Target, a BrnT family toxin from Gammaproteobacteria: MNYEWDEKKRAANLEKHGLDFLSAIEVLESAELLVVRDNRKDYGEERLIAYGCLNNRVYVVVYVQRRPKVVRLISFRKANRREVMFYETALSRGT

Starting antibody Fv, numbered sequentially along each chain: VH: EVKLEESGGGLVQPGGSMKLSCAASGFTFSDESMDWVRQSPEKGLEWVAEISSKTRNYAIHYAESVKGRFTVSRDDSKSSVYLQMNSLRAEDTGIYYCSGPSDKYWGQGTLVTVSA VL: QVVLTQSPGIMSASPGEKVTITCSASSSVALMYWFQQKPGTSPKLWIYSTSKLASGVPARFRGSGSGTSYSLTISRMEAEDAATYYCQQESFRSATFGGGTKLEIK

The two are predicted to dock like this:
Amino acid sequence: MNYEWDEKKRAANLEKHGLDFLSAIEVLESAELLVVRDNRKDYGEERLIAYGCLNNRVYVVVYVQRRPKVVRLISFRKANRREVMFYETALSRGT
Amino acid sequence: EVKLEESGGGLVQPGGSMKLSCAASGFTFSDESMDWVRQSPEKGLEWVAEISSKTRNYAIHYAESVKGRFTVSRDDSKSSVYLQMNSLRAEDTGIYYCSGPSDKYWGQGTLVTVSA
Amino acid sequence: QVVLTQSPGIMSASPGEKVTITCSASSSVALMYWFQQKPGTSPKLWIYSTSKLASGVPARFRGSGSGTSYSLTISRMEAEDAATYYCQQESFRSATFGGGTKLEIK
């Protein structure tokens, strides 16, 4: 899997959330990942929301699937409580 | 022009070993992840392994059916990806393709036949 | 591991007919990919990210779906569309293919 990002967005995300996009890759490659489409707008490309666990904490990664095997990272943050509940519920039903 | 060429296939006995090679050209090889995919009449297309680029520290993933028996590797200086296959079984018989970048380009495949 | 089940396994269509091939996933997937393969040739990426046509793919092809249900549709069958079509999903750690659908021309 190849990853890319806008460096200004990486720096802004690091300042706002204290999280580096390099750590987002570890979340995306985690064993128990949940991915949904971001259908809020027509972005012209598929925008996706991934929920994953790293070090017993749930994170949210927004990315674009640019082409097969090419992922553009958009944002990376900690999940809020609603998102943690959503993630845990979805995983329990996938077993 | 992107080109991928697999080689190293042939006839091998069950329990034997074989190493496949894929030579790549026409793109910046060190920037791209590469995949092995095989095809048989019984199972159709089956993903085998992925090896990522240098910036991903060559992270590797395997299909469950080949874990512990197959090893993927790459040599960026030769623009090549390899598949070492050990403890071969009859069900490993098939045409082996390398693919990338982005699953868009596939080689012609190399035939591996595992038969007593 | 996500299992992809294609339906039908084999079908025939006359020129000009609408064709629909389905791919069902054992659990929800975000995107689906489709490959076309003709005898004696390597698979070709045909549709990516569920609905986007690969370069050189005729506009009569369409991909759609979400969750566990995806489809490839040909609005009007052409003789050159006779091939085997494979759906594929990929995660960040693995990929799986459907069993294929052989589409024949009548």
């Amino acid at each position: 899997m190849n990853y890319e990002w806008d460096e200004k967005k990486r720096a802004a995300n690091l300042e706002k959330h204290g999280l580096d996009f390099l750590s987002a890759i570890e979340v995306l490659e985690s064993a128990e990942l949940l991915v949904v489409r971001d259908n809020r707008k027509d972005y012209g490309e598929e925008r996706l929301i991934a929920y994953g666990c790293l070090n017993n904490r749930v994170y949210v990664v927004v990315y674009v699937q640019r082409r097969p095997k090419v992922v553009r990272l958009i944002s990376f943050r900690k999940a809020n409580r609603r998102e943690v509940m959503f993630y845990e519920t979805a995983l329990s039903r996938g077993t | 022009e992107v080109k991928l060429e697999e080689s190293g296939g042939g006839l091998v006995q069950p329990g034997g070993s074989m190493k496949l090679s894929c030579a790549a050209s026409g793109f910046t090889f060190s920037d791209e992840s590469m995949d092995w995919v095989r095809q048989s009449p019984e199972k159709g297309l089956e993903w085998v392994a992925e090896i990522s680029s240098k910036t991903r520290n060559y992270a590797i993933h395997y299909a469950e059916s080949v874990k512990g028996r197959f090893t993927v590797s790459r040599d960026d200086s030769k623009s090549s990806v390899y598949l070492q296959m050990n403890s071969l079984r009859a069900e490993d018989t098939g045409i082996y393709y390398c693919s990338g970048p982005s699953d868009k380009y596939w080689g012609q495949g190399t035939l591996v036949t595992v038969s007593a | 591991q996500v299992v992809l089940t294609q339906s039908p396994g084999i079908m025939s269509a006359s020129p000009g007919e609408k064709v629909t091939i389905t791919c069902s996933a054992s659990s929800s997937v975000a995107l689906m990919y489709w490959f076309q393969q003709k005898p004696g040739t390597s698979p070709k990426l045909w549709i990516y990210s569920t609905s986007k046509l690969a370069s050189g793919v005729p506009a009569r092809f369409r991909g759609s779906g979400s969750g566990t249900s995806y489809s490839l549709t040909i609005s009007r069958m052409e003789a050159e569309d006779a091939a085997t079509y494979y759906c594929q999903q990929e995660s960040f750690r693995s990929a799986t293919f459907g069993g294929g659908t052989k589409l024949e021309i009548k």

All structures and outcomes here are model predictions, and none has been tested experimentally.

## Round 1

Heavy Asp103Tyr + light Ala30Pro changes a CDR-H3 aspartate lying against target Pro68 and Lys69, and a CDR-L1 alanine touching target Val35. The sequence containing both is predicted to bind more tightly and becomes the parent. The tyrosine keeps the same neighbours, while the proline adds target Leu48 and retains a backbone hydrogen bond to Arg37. Both rings may offer more nonpolar surface, though their contributions cannot be separated.

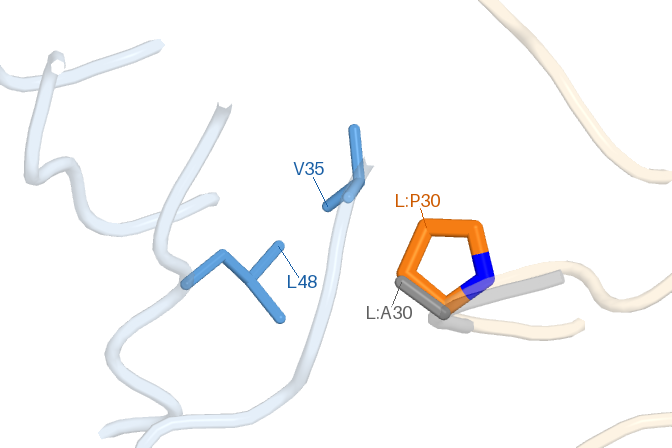
Light Ala30Pro beside target Val35 and Leu48, with the old side chain gray, the new one orange and the target blue. Only one of the repeated predictions is pictured each time, with dashes for its possible hydrogen bonds; the discussion ignores those that don't recur across predictions.

## Round 2

Next comes heavy Ser53Thr + heavy Ser102Leu + light Leu31Glu + light Tyr48Phe. Heavy Ser53 grazes target Asn2, and light Leu31 touches target Glu46, Leu48 and Gln65. Heavy Ser102 and light Tyr48 both meet target Arg67 and Pro68.

Predicted binding goes down sharply, so the parent stays. Heavy Leu102 cannot make the serine's hydrogen bond to the target's Pro68 backbone, light Glu31 keeps only Gln65, and light Phe48 only Pro68. Putting a charge near the target's greasy Leu48 and acidic Glu46 is one plausible cost.

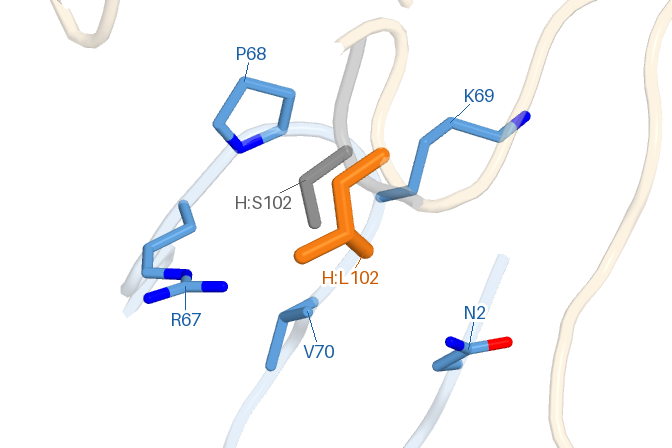
Heavy Ser102Leu with target Arg67, Pro68, Lys69 and Val70.

## Round 3

Heavy Ser30Gly + heavy Asn57Gly removes side chains in CDR-H1 and CDR-H2 that have no lasting contact with the target. The computed outcome is no real change in binding, and the parent is kept. Neither glycine engages the target, and the loss of heavy Glu32's hydrogen bond to target Asn2 seems to matter little.

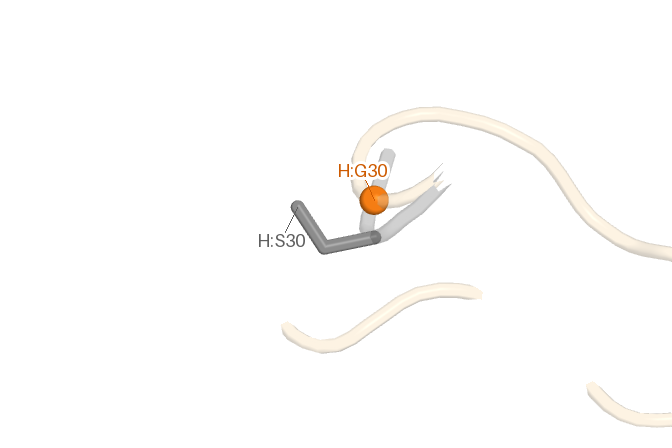
Heavy Ser30Gly, with no target residue near enough to draw.

## Round 4

Heavy Tyr103Gln + light Leu31Tyr replaces the ring against target Pro68 and Lys69 and the leucine against Glu46, Leu48 and Gln65. The bottom line is poorer predicted binding, and both are dropped. The glutamine keeps its neighbours, and the new tyrosine loses target Glu46 but hydrogen-bonds to Gln65. That bond may not repay a poorer fit at either site.

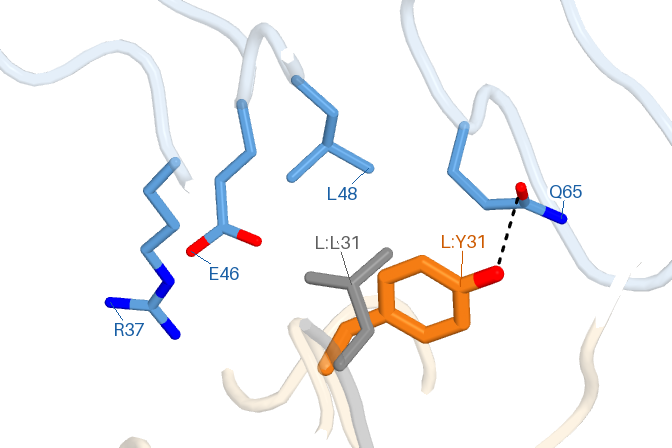
Light Leu31Tyr with target Arg37, Glu46, Leu48 and Gln65.

## Round 5

Light Pro30Ala + light Phe92Tyr reverts the proline on target Val35 and Leu48 and adds a hydroxyl to a CDR-L3 ring. That ring nestles among target Met1, Tyr3, Leu28, Glu29, Leu33, Tyr63 and Val71.

The model's verdict is strongly destabilizing for binding, so the parent stands. The alanine loses the backbone bond to target Arg37, while the tyrosine keeps every neighbour and hydrogen-bonds to Tyr63. Burying a hydroxyl in this largely hydrophobic pocket may be costly, but the reversion could also contribute.

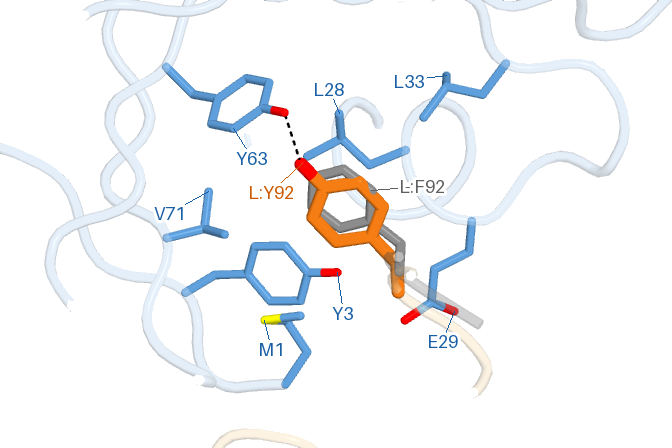
Light Phe92Tyr among target Tyr3, Leu28, Leu33, Tyr63 and Val71.

## Round 6

Light Pro30Glu + light Leu31Tyr alters the CDR-L1 pair covering target Val35, Glu46, Leu48 and Gln65. The prediction places it far below the parent, which is retained. The glutamate forms a salt bridge with target Arg37, but the tyrosine again misses Glu46, and light Gly65 loses its backbone bond to Arg37. An exposed salt bridge probably cannot make up for disturbing two compact, nonpolar residues.

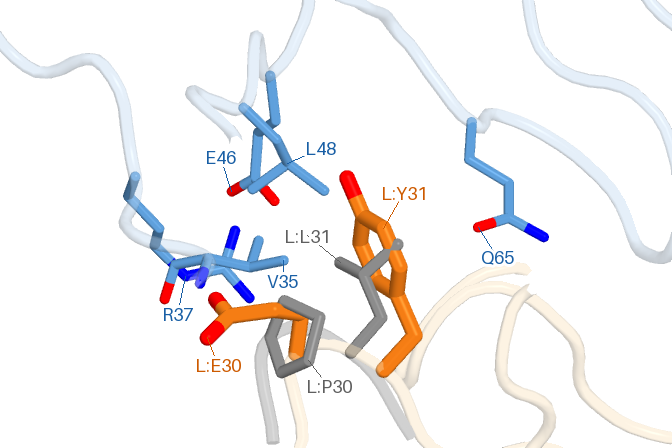
Light Pro30Glu + light Leu31Tyr with target Val35, Arg37, Leu48 and Gln65.

## Round 7

This round tries heavy Ser33Asp + heavy Tyr103Phe + light Phe92Gly + light Arg93Asp. The serine brushes target Met1, Asn2 and Lys69, the tyrosine meets Pro68 and Lys69, the phenylalanine fills the pocket, and the arginine touches Glu29 and Ala31.

This sequence is predicted to bind much more loosely and is set aside. The antibody docks differently, with heavy Asp33 and Phe103 reaching target Arg67 and both new light residues only skimming Lys69. Emptying the pocket likely removes an anchor, and an aspartate near target Glu29 may add repulsion.

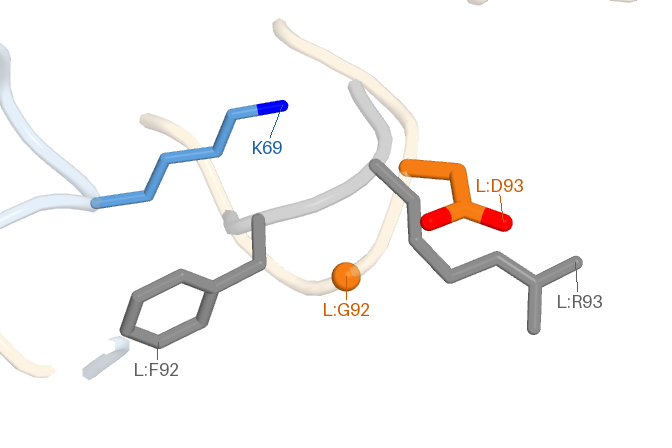
Light Phe92Gly + light Arg93Asp near target Lys69, with the parent overlaid on the variant's pose.

## Round 8

Heavy Ser102Asp + light Arg93Tyr changes the serine against target Arg67 and Pro68 and the arginine against Glu29 and Ala31. Predicted binding goes up, making this the new parent. The aspartate forms a salt bridge with target Arg67 and a hydrogen bond to the Lys69 backbone, and heavy Glu32 also pairs with Arg67. The tyrosine still touches target Glu29. An acid plausibly suits this basic stretch of the target, although the gain belongs to the pair.

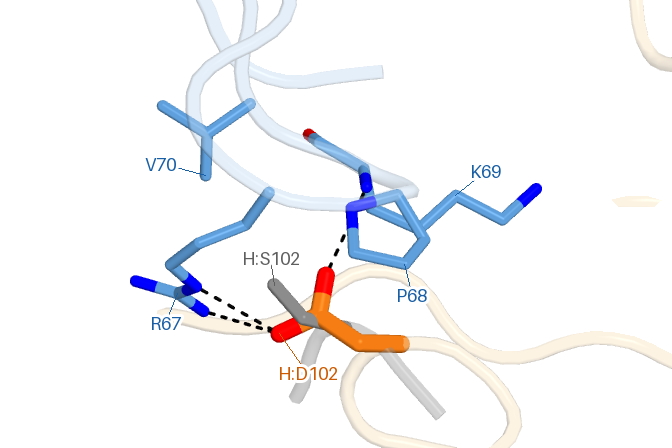
Heavy Ser102Asp with target Arg67, Pro68, Lys69 and Val70.

## Round 9

The mutations are heavy Ser52Asp + heavy Tyr103His + light Tyr48Val + light Phe92Ala. In order, the old residues hydrogen-bond to the target's Met1 backbone, touch Lys69, touch Pro68 and occupy the pocket.

The predicted outcome is a large loss of binding, leaving the parent in place. The model finds no reliable docking, so new contacts cannot be read. Shrinking the pocket ring is a reasonable suspect among several.

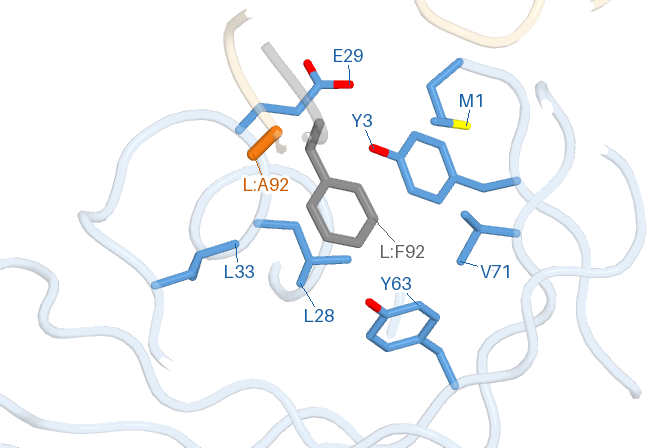
Light Phe92Ala overlaid on the parent's pose, with target Tyr3, Leu28, Leu33, Tyr63 and Val71.

## Round 10

Heavy Ser52Leu + heavy Asp102Ser + light Pro30Ser + light Phe92Gly acts on the bond to target Met1, the salt bridge to Arg67, the packing on Val35 and Leu48, and the pocket. In short, predicted binding is far poorer, and none is kept. The placement is again uncertain, perhaps because several separate footholds vanish together.

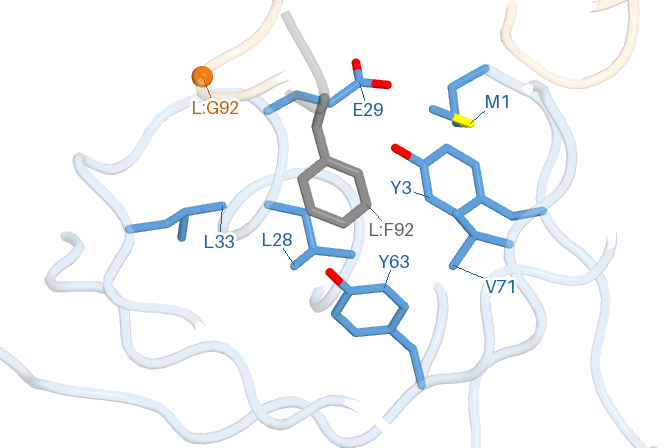
Light Phe92Gly overlaid on the parent's pose, with target Tyr3, Leu28, Leu33, Tyr63 and Val71.

## Round 11

Heavy Glu50Tyr + light Leu31Phe replaces a CDR-H2 glutamate that bonds to the target's Met1 backbone and Lys69 side chain, and the leucine on Leu48 and Gln65. The computed verdict is severely destabilizing for binding, so the parent remains. No trustworthy complex emerges. Tyrosine cannot balance the lysine's charge, and either ring might crowd its site.

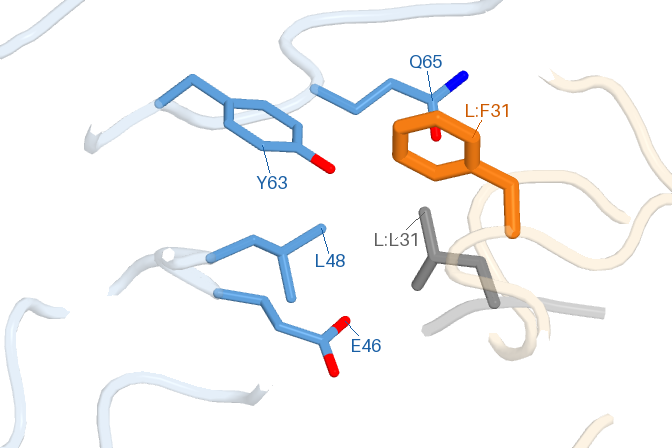
Light Leu31Phe with target Glu46, Leu48, Tyr63 and Gln65.

## Round 12

Here the change is heavy Ser52Asn + light Glu90Leu + light Ser91Thr + light Tyr93Thr. Heavy Ser52 bonds to the target's Met1 backbone, which makes it a neighbour of the residue light Ser91 grazes. Light Glu90 forms a salt bridge with target Lys69, and light Tyr93 touches Glu29.

The model ranks this variant above the parent, and all four mutations carry forward. The asparagine keeps the hydrogen bond and also packs against target Met1, the leucine rests on Pro68, and both threonines keep their predecessors' contacts. The salt bridge may be dispensable because heavy Asp35 and Glu50 still pair with target Lys69.

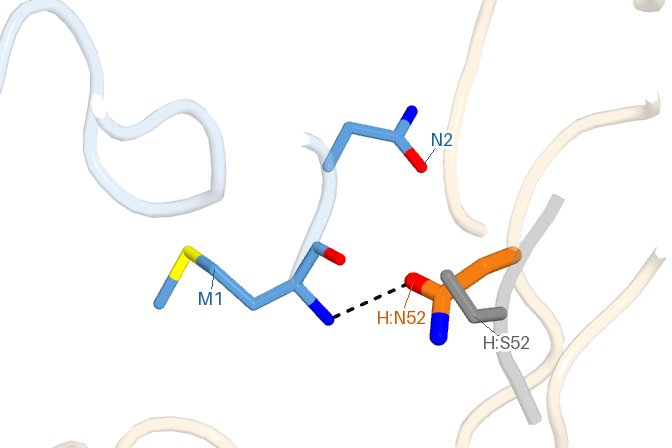
Heavy Ser52Asn with target Met1 and Asn2.

## Round 13

Now consider heavy Asp31His + heavy Ser33Tyr + light Pro30Asp + light Leu31Thr. Both heavy residues hydrogen-bond to target Asn2, the serine also touching Lys69, while the light pair covers Val35, Leu48 and Gln65.

The sequence is expected to bind more loosely and is not adopted. The histidine and threonine make no lasting contact, the tyrosine touches target Asn2 and Lys69 without the hydrogen bond, and the aspartate keeps only Val35. Uncovering target Leu48 and losing bonds around Asn2 probably both hurt.

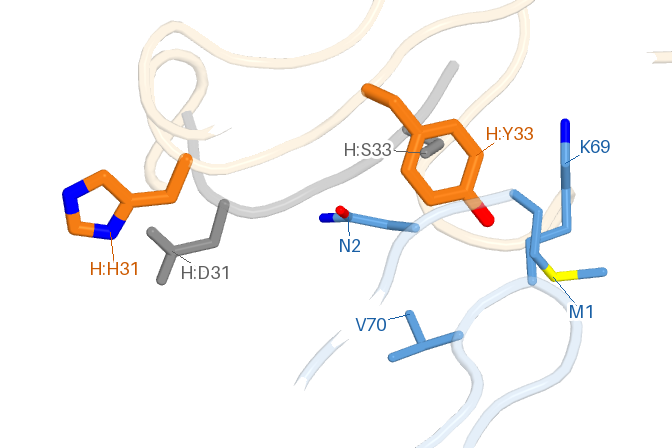
Heavy Ser33Tyr + heavy Asp31His with target Met1, Asn2, Lys69 and Val70.

## Round 14

Heavy Arg56Tyr + light Ser49Ala changes a CDR-H2 arginine that lies on target Asn2 and Tyr3, bonds to the Met1 backbone and pairs with Glu29. The CDR-L2 serine only skims target Glu46 and Gln65.

Modelled binding goes down, and the parent stays. The alanine packs against target Gln65, and the tyrosine bonds to the Tyr3 backbone but gives up Met1 and Glu29. The missing salt bridge is a likely cost.

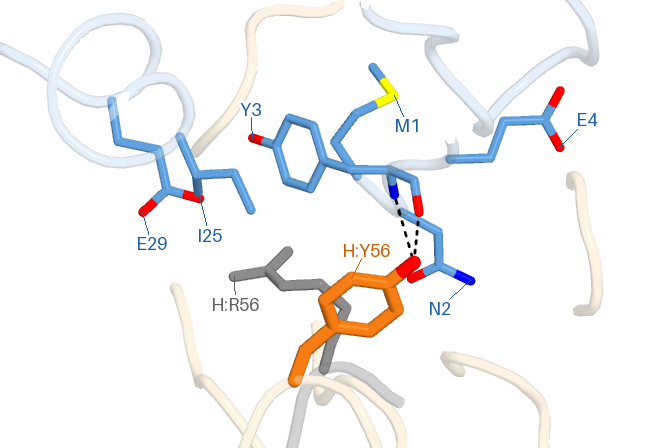
Heavy Arg56Tyr with target Met1, Asn2, Tyr3 and Glu29.

## Round 15

Heavy Arg56Glu + light Phe92Leu reverses the charge paired with target Glu29 and changes the ring in the pocket. The outcome is a large predicted loss of binding, so neither is kept. The glutamate bonds to the target's Tyr3 backbone but cannot pair with Glu29. The leucine touches target Met1, Tyr3 and Leu28 while missing Leu33, Tyr63 and Val71, suggesting that it only partly fills the pocket.

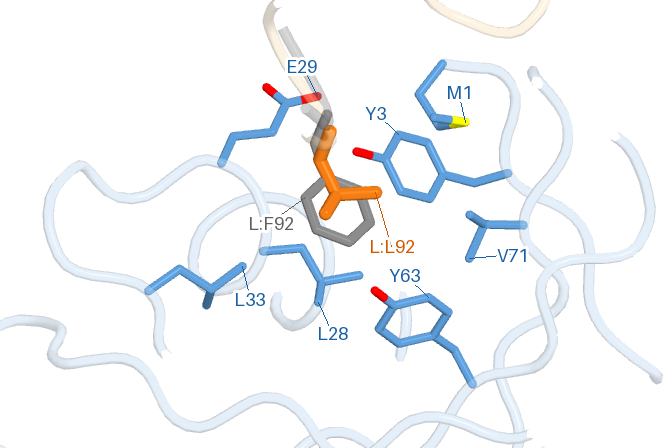
Light Phe92Leu among target Tyr3, Leu28, Leu33, Tyr63 and Val71.

## Round 16

Heavy Tyr103Arg + light Tyr33Lys replaces rings resting on target Lys69 and Pro68, respectively. The upshot is much poorer predicted binding, and the parent holds. The model cannot place the antibody reliably. The added positive charges may be repelled by target Arg67 and Lys69, and the aromatic packing is gone too.

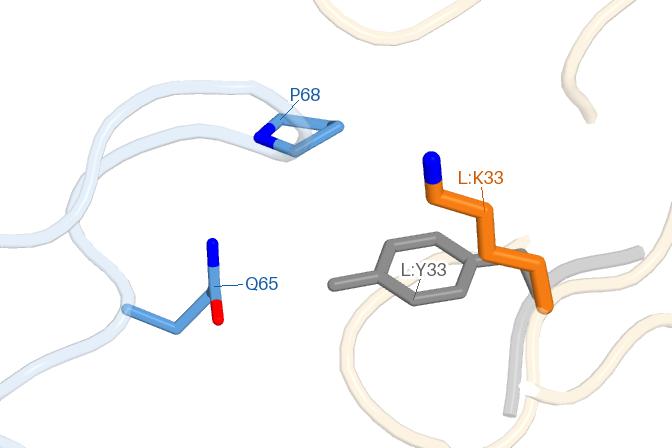
Light Tyr33Lys overlaid on the parent's pose, with target Gln65 and Pro68.

## Round 17

Heavy Ser33Ala + heavy Arg56Tyr changes the serine contacting target Asn2 and Lys69 and the arginine paired with Glu29. The prediction is destabilizing for binding, and both are discarded. The alanine merely brushes target Met1, while the tyrosine reaches Ile25 but again lacks the salt bridge. This echo of round 14 suggests that extra packing does not replace the arginine's charge.

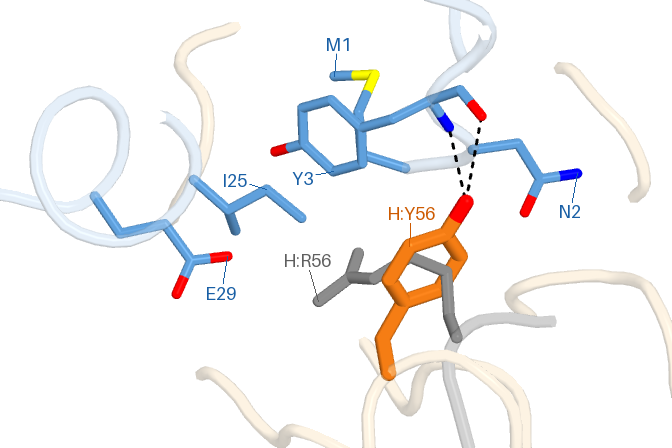
Heavy Arg56Tyr with target Asn2, Tyr3, Ile25 and Glu29.

## Round 18

Light Phe92Val + light Thr93Tyr changes the pocket ring and its neighbour on target Glu29. The prediction puts it far below the parent, which is unchanged. The tyrosine still touches target Glu29, but the valine, like leucine before it, misses Leu33, Tyr63 and Val71. Since round 8 accommodated this tyrosine, the smaller pocket residue is the likelier cause.

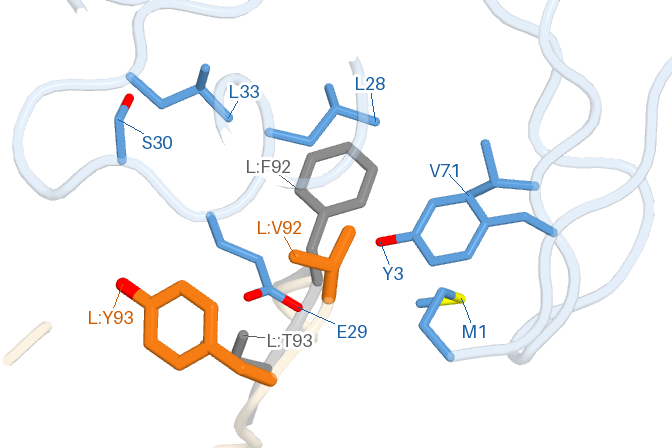
Light Phe92Val + light Thr93Tyr with target Tyr3, Leu28, Glu29, Leu33 and Val71.

## What the predictions favor

The best design comes from round 12, with a confidently modelled interface and far stronger predicted binding than the start. It carries heavy Ser52Asn + Ser102Asp + Asp103Tyr and light Ala30Pro + Glu90Leu + Ser91Thr + Arg93Thr.

Final sequence: VH: EVKLEESGGGLVQPGGSMKLSCAASGFTFSDESMDWVRQSPEKGLEWVAEINSKTRNYAIHYAESVKGRFTVSRDDSKSSVYLQMNSLRAEDTGIYYCSGPDYKYWGQGTLVTVSA VL: QVVLTQSPGIMSASPGEKVTITCSASSSVPLMYWFQQKPGTSPKLWIYSTSKLASGVPARFRGSGSGTSYSLTISRMEAEDAATYYCQQLTFTSATFGGGTKLEIK

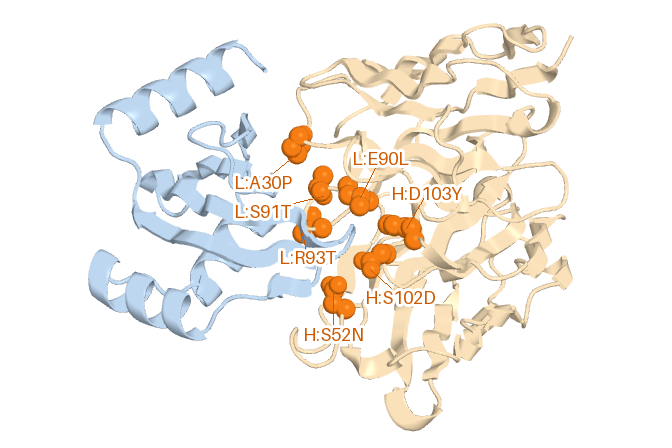
The final complex, with the target pale blue, the binder pale orange and side chains that differ from the start as orange spheres.

Mutations always came in groups, so preferences at single positions are inferences. Most consistently, the predictions favor phenylalanine at light 92, filling the pocket of target Tyr3, Leu28, Leu33, Tyr63 and Val71. Compact, nonpolar light Pro30 and Leu31 suit the target's Val35 and Leu48 patch.

Around target Arg67, Pro68 and Lys69, they favor acids at heavy 32, 35, 50 and 102, with packing from heavy Tyr103, light Tyr33 and light Leu90. The target's N-terminus suits small hydrogen-bonding residues at heavy 33, 52 and 53, and its Glu29 suits heavy Arg56.

They argue against shrinking or hydroxylating the pocket ring, putting aromatic or polar residues at light 31, removing the positive charge at heavy 56, and bringing positive charges up to the target's basic stretch.